Edits to a minibinder against a Microscillaceae leucine-rich repeat protein

The starting design was an 87-residue helical minibinder, with its second and third helices laid across the strands and adjoining loops of a leucine-rich repeat domain-containing protein from Microscillaceae. Every structure and every change in binding described here came from computational prediction, not experiment.

Target: MTNLTALDLFENQLESIPPEIGKLTKLTNLDLGNNQITHIPSSLKGLTQLKLLNLFMNPISKEEIARVEAMFPHCIVVYE

Starting design: PSASEKVARKFRRAQSLLQSGDGTSDEAEEEALNIFNEGLDEFVELKISALSNGSDPDAKEFIEYAKSLLKEFLIIYREFMRRKRKR

Here is the predicted structure of the unmutated complex.
């Protein structure tokens, strides 16, 4: 599990992100699109190799998106 | 071609591969994901370069365009997976 490079949770009716995802330190691609997520836990900072974070179609505020962008300056964050 | 054009071409090529043939090919999927991830690596480097060099308005405009192509790829990939599930 901790050796995964891509995790696809698109359209999973998620309201929250399990903080344990931050332990998957080999992840480069995380797809959380089309869920009901409003908050990205700070434990995801452990994803230092993350290159793509898909958050589009989630009810995430612009303020939270800005916080997430700052959390992952070397990652492409897709939202809206 | 510029680094920006190379990223855009890779994302469009990856999109096209997922729509080739009957749109369910495992071989096309593998090639598309490899090309997509190469484009993503290059896009990350463009973002890092833009952040390091201050606010170049042309770089910001391209970053938004490349994000739109990346988002389009993700949608196409969802449609590809739906077709494959029915196979």

From helix 2, the binder's Phe36, Leu40, Phe43 and Val44 covered a patch formed by the target's Lys51, Leu52 and Ile76. From helix 3, binder Leu70, Lys71 and Leu74 extended the cover to target Asn54, Phe56 and Val78. Salt bridges joined binder Asp41 to target Lys51, binder Lys47 and Lys67 to target Glu69, and binder Arg78 to target Asp8 and Asp31. Each step edited the binder and was compared with the reference, the best design up to that point.

Step 1. With L70V and R78F, the design was predicted to bind much more weakly. Binder Leu70 had touched target Leu52 and Ile76; the shorter valine kept Leu52 but traded Ile76 for Val78. Phenylalanine at 78 still lay against target Phe10 and reached Glu11, but the salt bridges to Asp8 and Asp31 were gone. Leaving those carboxylates without a polar partner may have been costly, though neither edit was tested alone.

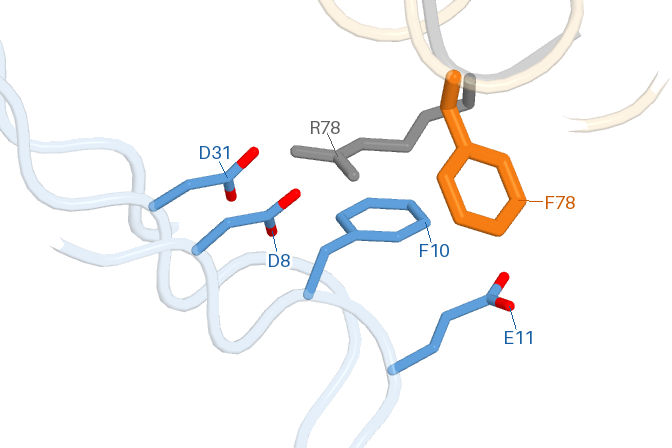
R78F near target Asp8, Phe10, Glu11 and Asp31, with the old side chain gray, the new one orange and target residues blue. Throughout, dashed lines are the polar contacts of just the one model drawn; the text goes by what most predictions agree on, which may be fewer bonds.

Step 2. N37S, L70A and R78L together lowered predicted affinity sharply. The model could not place this binder reliably, so its new contacts were unknown. Binder Asn37 had only grazed target Asn29. The other edits plausibly mattered more, since alanine offers little to cover target Leu52 and leucine cannot hydrogen-bond to the aspartates.

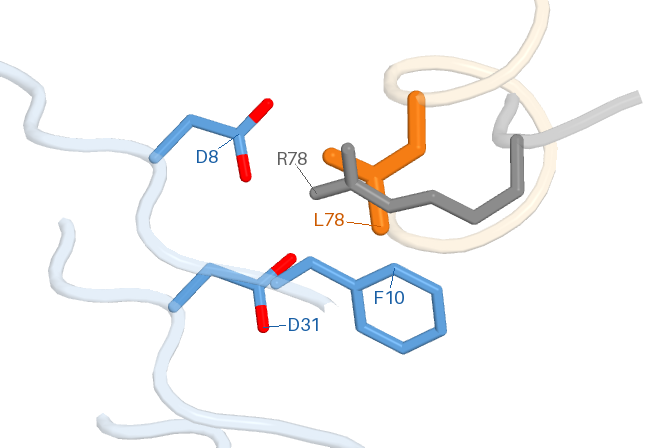
R78L with target Asp8, Phe10 and Asp31.

Step 3. The variant carrying L40I, L51A and L74V was predicted to bind far more weakly, and its position on the target was uncertain. Binder Leu40 had nestled among target Lys51, Leu52 and Ile76, and binder Leu74 against Asn54 and Phe56, while binder Leu51 only brushed Pro73. All the replacements were hydrophobic, which suggested that shape and reach mattered too: isoleucine and valine branch close to the backbone and fill space differently from leucine.

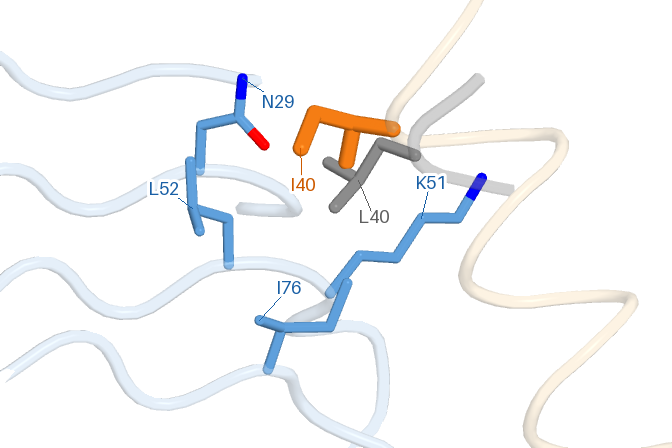
L40I among target Asn29, Lys51, Leu52 and Ile76.

Step 4. After D41E and K67V, predicted affinity decreased greatly. Glutamate at 41 preserved the salt bridge to target Lys51. Binder Lys67 had engaged target Glu69, Ile76 and the Val77 backbone, whereas valine made no lasting contact, and binder Lys47 also lost its bridge to Glu69. Binder Val44 gained target His74, and binder Lys71 a hydrogen bond to the target's Tyr79 backbone. These mixed changes did not establish which edit caused the drop.

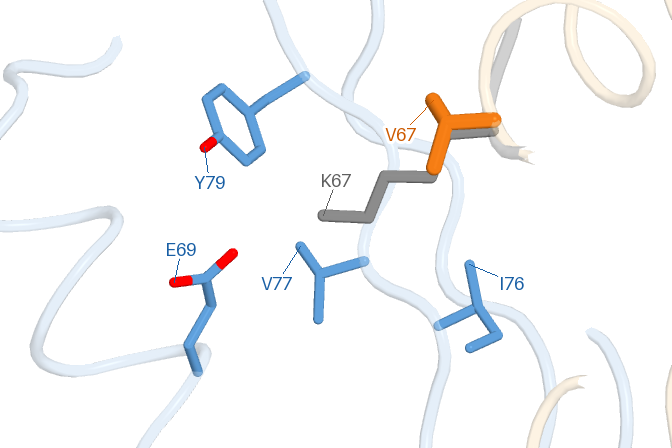
K67V with target Glu69, Ile76, Val77 and Tyr79.

Step 5. N37L and R82K gave a design predicted to bind much more weakly. No dependable bound arrangement emerged. Binder Asn37 had been at the fringe of target Asn29, and binder Arg82 had no consistent partner, so the old contacts did not explain a loss this large.

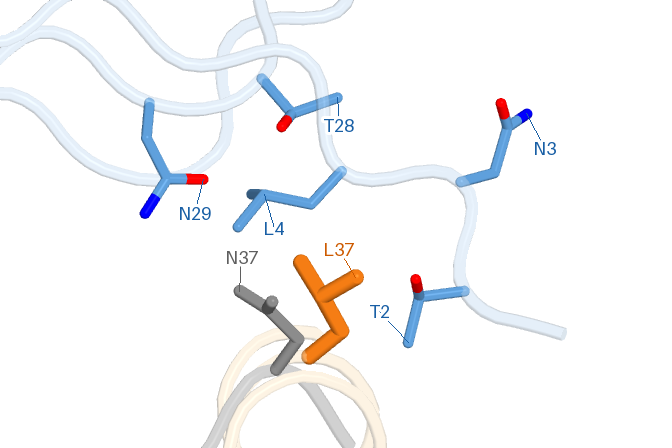
N37L near target Thr2, Asn3, Leu4, Thr28 and Asn29.

Step 6. Combining D41E, K47R and L70Y brought a large decrease in predicted affinity. The binding geometry was left unresolved. Binder Lys47 had paired with target Glu69, hydrogen-bonded to the Cys75 backbone and leaned on Ile76. Arginine kept the charge but changed the shape of the tip, and tyrosine may have crowded the space beside target Leu52. D41E had now appeared in two losing variants, though never alone.

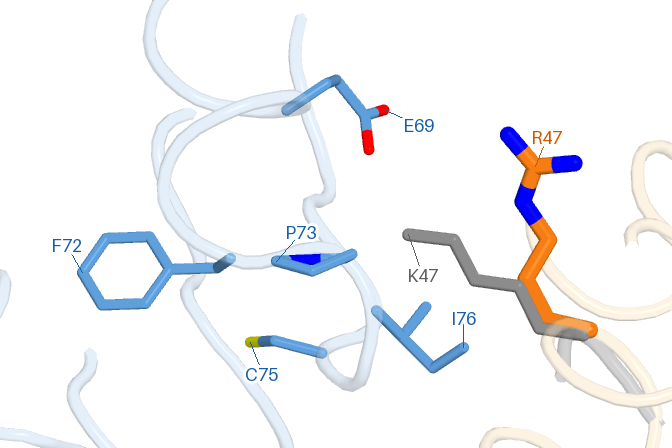
K47R, laid onto the reference pose, with target Glu69, Pro73, Cys75 and Ile76.

Step 7. L40K, F43I and K47S left the binder predicted to bind far more weakly. It shifted on the target. Lys40 retained only target Leu52, while Ile43 and Ser47 hardly reached target Ile76. Binder Phe36 lost Leu52, Val44 lost Ile76, and Asp41 lost its bridge to Lys51. Helix 3 picked up contacts, binder Leu74 with target Phe10 and binder Ile75 with Phe56 and Met57, but these apparently could not offset the loosening of helix 2.

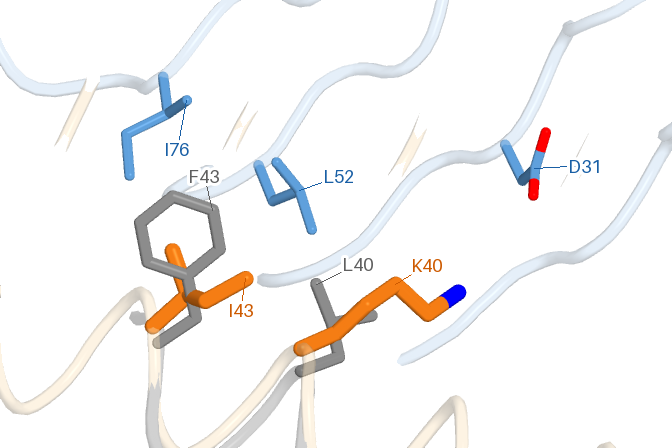
L40K and F43I with target Asp31, Leu52 and Ile76, the old binder laid onto the new pose.

Step 8. Predicted affinity decreased with V44Q and K47Y. Glutamine at 44 stayed against target Lys51 and hydrogen-bonded to the His74 backbone, but gave up Ile76, as did binder Leu40. Tyrosine at 47 rested on target His74 and Ile76 without the lysine's bonds to Glu69 and the Cys75 backbone. Thinner hydrophobic cover on Ile76 and the missing bond to Cys75 were both plausible causes.

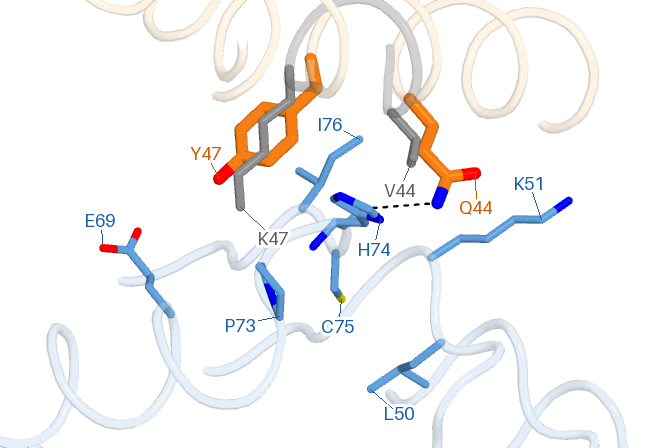
K47Y and V44Q with target Lys51, Glu69, His74, Cys75 and Ile76.

Step 9. The pair L40Y and K71Y was predicted to bind much more weakly, with no trustworthy placement. Binder Lys71 had lain along target Phe56 and Val78, a contact that lysine's flexible carbon chain can supply. Rigid rings may have fitted poorly there or in the space that binder Leu40 had occupied between target Leu52 and Ile76.

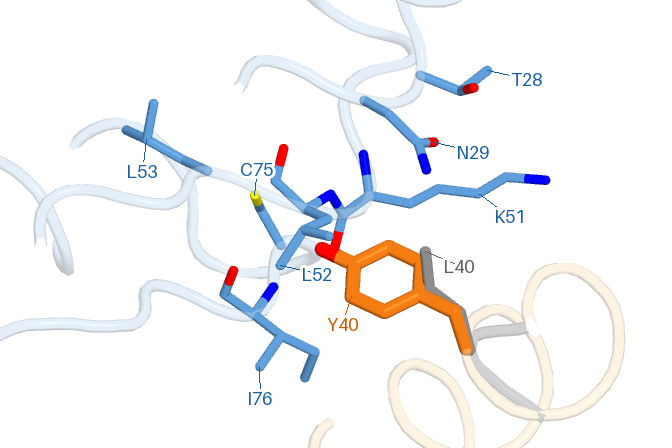
L40Y, laid onto the reference pose, with target Lys51, Leu52 and Ile76.

Step 10. For L40H, K47I and R78I, predicted affinity fell steeply. The model again failed to settle on a complex. The edits put a polar ring at the hydrophobic patch around target Leu52 and removed the binder's hydrogen-bond donors facing target Cys75 and Asp31. Any of these mismatches could have contributed.

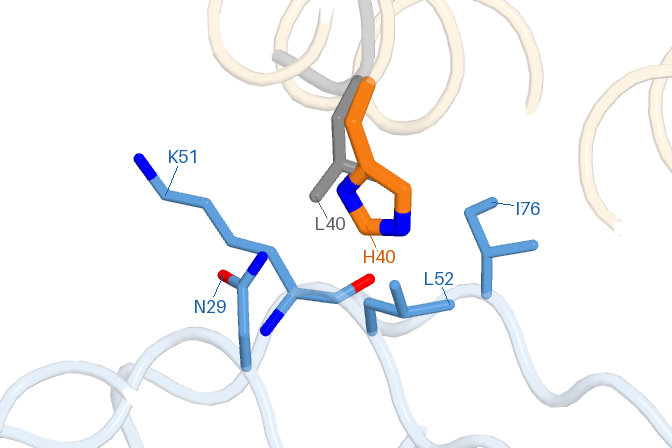
L40H, laid onto the reference pose, with target Asn29, Lys51, Leu52 and Ile76.

Step 11. With F43R, V44S and I48V, the binder was predicted to bind more weakly. It adopted a different pose, in which Arg43 hydrogen-bonded to the backbone of target Glu80 and neither Ser44 nor Val48 held a contact. The original residues had covered target Ile76, Lys51 and His74, so this hydrophobic stripe probably helped to locate helix 2.

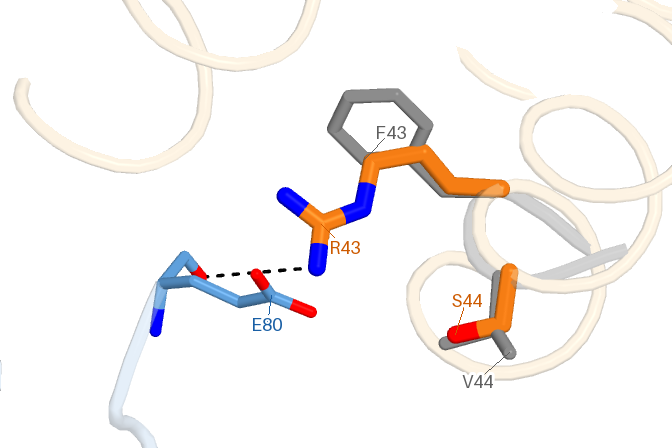
V44S and F43R with target Glu80, the old binder laid onto the new pose.

Step 12. With D58R and K67T, predicted affinity increased, and this design became the reference. Binder position 58 had no persistent contact before or after. Thr67 only skimmed target Ile76 and Val78, giving up the lysine's bonds to Glu69 and the Val77 backbone, and binder Lys47 lost Glu69 too. The contacts did not explain the gain. They did suggest that the Glu69 bridges were dispensable, and that their loss alone did not account for step 4.

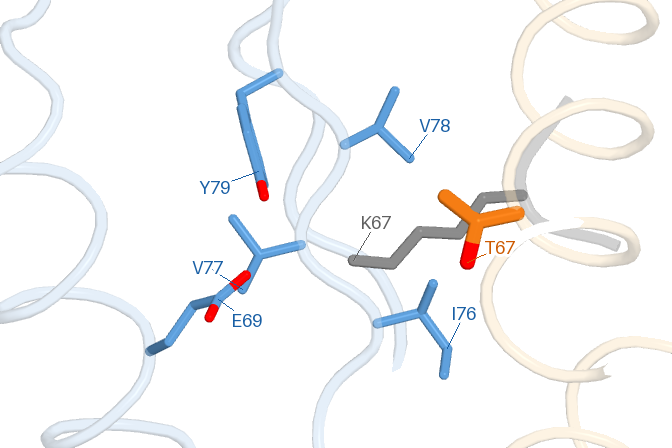
K67T with target Glu69, Ile76, Val77, Val78 and Tyr79.

Step 13. Adding N37Y and K47E produced a design predicted to bind far more weakly. Its placement was too uncertain to read new contacts. In the current reference, binder Asn37 hydrogen-bonded to target Asn29, and binder Lys47 to the Cys75 backbone. Tyrosine may have been too large for the first role, and glutamate cannot donate a hydrogen bond to a backbone carbonyl.

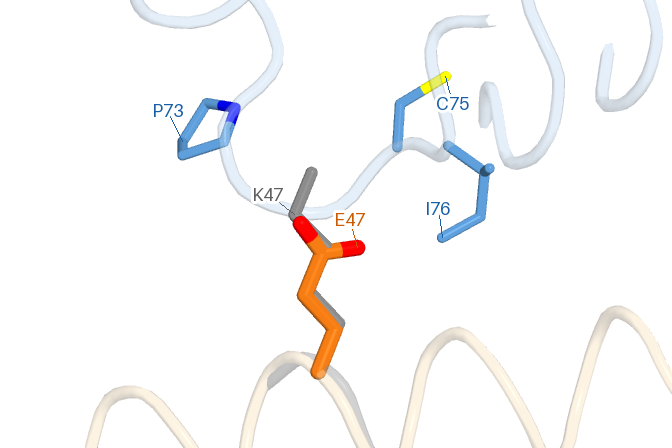
K47E, laid onto the reference pose, with target Pro73, Cys75 and Ile76.

Step 14. A large drop in predicted affinity followed F36M, V44H and K47M. No convincing complex was obtained. Binder Phe36 had covered target Leu52, and binder Val44 had sat against Lys51 and Ile76, where histidine would be bulkier and more polar. Methionine at 47 resembled lysine's chain but lacked the amino group to bond with target Cys75. The shares of the individual edits remained unknown.

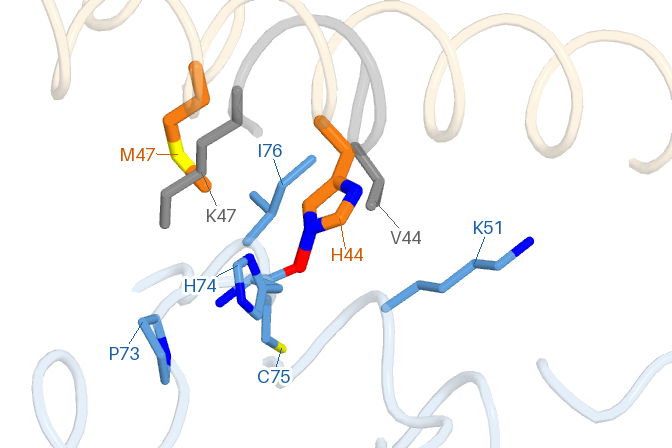
V44H and K47M with target Lys51, Pro73, His74, Cys75 and Ile76.

Step 15. The design with E29L, F43L and R78H was predicted to bind more tightly, and it replaced the reference. Binder position 29 stayed out of contact, and Leu43 took over the phenylalanine's place on target Ile76. Binder Thr67 settled against that isoleucine as binder Leu70 left it. His78 kept target Phe10 and exchanged the arginine's salt bridges for a hydrogen bond to Asp31. Unlike the nonpolar residues tried there, histidine could serve both the ring and the carboxylate, which may have helped, although no edit was isolated.

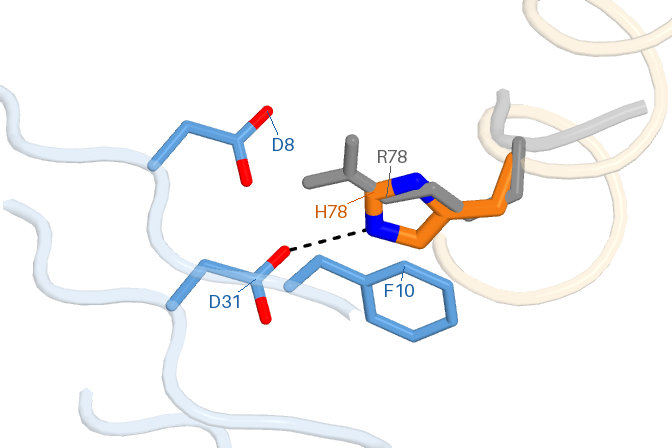
R78H with target Asp8, Phe10 and Asp31.

Step 16. T24S and K86A left predicted affinity about the same, so the reference was kept. Neither binder Thr24, in a loop, nor binder Lys86, at the end of helix 3, engaged the target before or after editing.

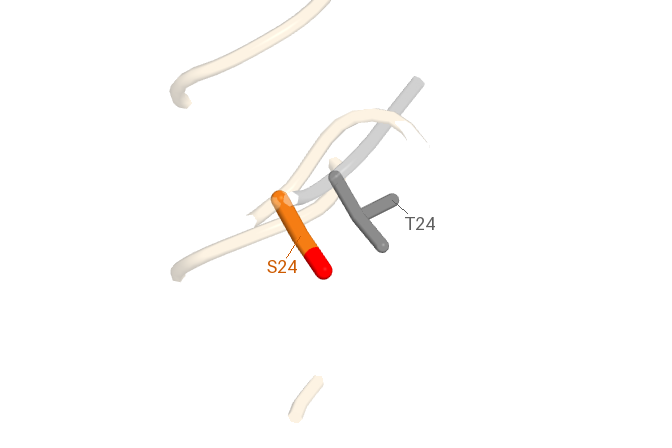
T24S, with no target residue close enough to be drawn.

Step 17. With Y65E, I76A and K86A, the design was predicted to bind about as tightly as the reference, which stayed. These helix 3 positions, including the binder's own Ile76, held no regular contact in either form, which probably explained their tolerance.

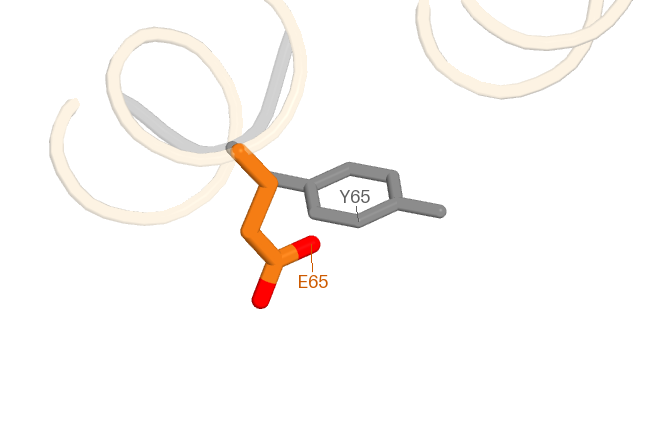
Y65E, with no target residue within drawing range.

Step 18. S68G and I76A made no appreciable difference to predicted affinity and were not carried forward. Neither binder position was part of the interface, and even glycine, which tends to destabilize helices, had little apparent effect.

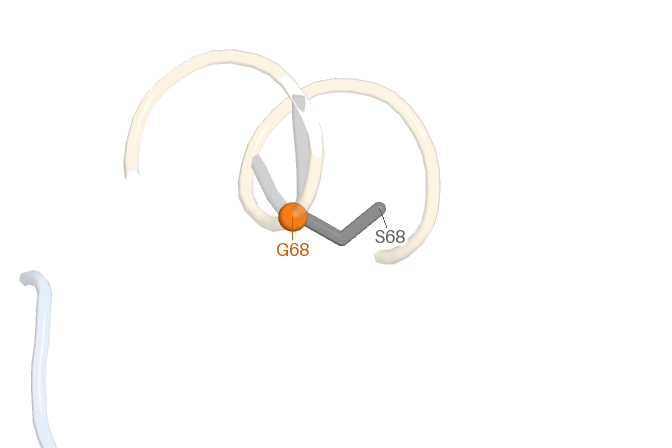
S68G, with no target residue near enough to show.

The best design overall was that of step 15, carrying E29L, F43L, D58R, K67T and R78H. It was predicted to bind far more tightly than the start, with a confidently modelled interface that also placed binder Ile75 against target Phe56 and binder Arg82 in a salt bridge with target Glu11.

Final design: PSASEKVARKFRRAQSLLQSGDGTSDEALEEALNIFNEGLDELVELKISALSNGSDPRAKEFIEYATSLLKEFLIIYHEFMRRKRKR

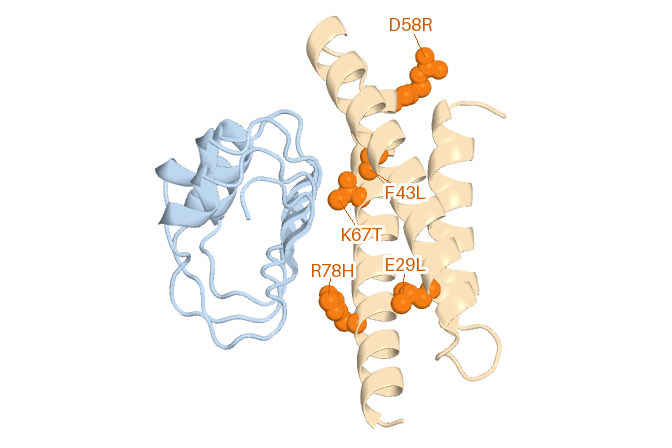
The whole final complex, with the target pale blue, the binder pale orange and side chains that differ from the start as orange spheres.

The predictions favored a well-fitted hydrophobic face over the target's Leu52, Ile76 and Phe56. On helix 2 this meant binder Phe36, Leu40, Leu43, Val44 and Ile48, and on helix 3 Leu70, Leu74, Ile75 and the carbon chain of Lys71, with a compact threonine accepted at 67. Around that face they favored specific polar partners: binder Asn37 for target Asn29, Asp41 for Lys51, Lys47 for the Cys75 backbone, Arg82 for Glu11, and at 78 a residue such as histidine that could both lie against Phe10 and bond to Asp31. Salt bridges to target Glu69 and Asp8 appeared optional. Because edits came in groups, the cautions apply to patterns more than to single substitutions. The predictions disfavored replacing binder Leu40, Lys47 or Leu70, putting a polar residue at 44, and putting a purely nonpolar one at 78.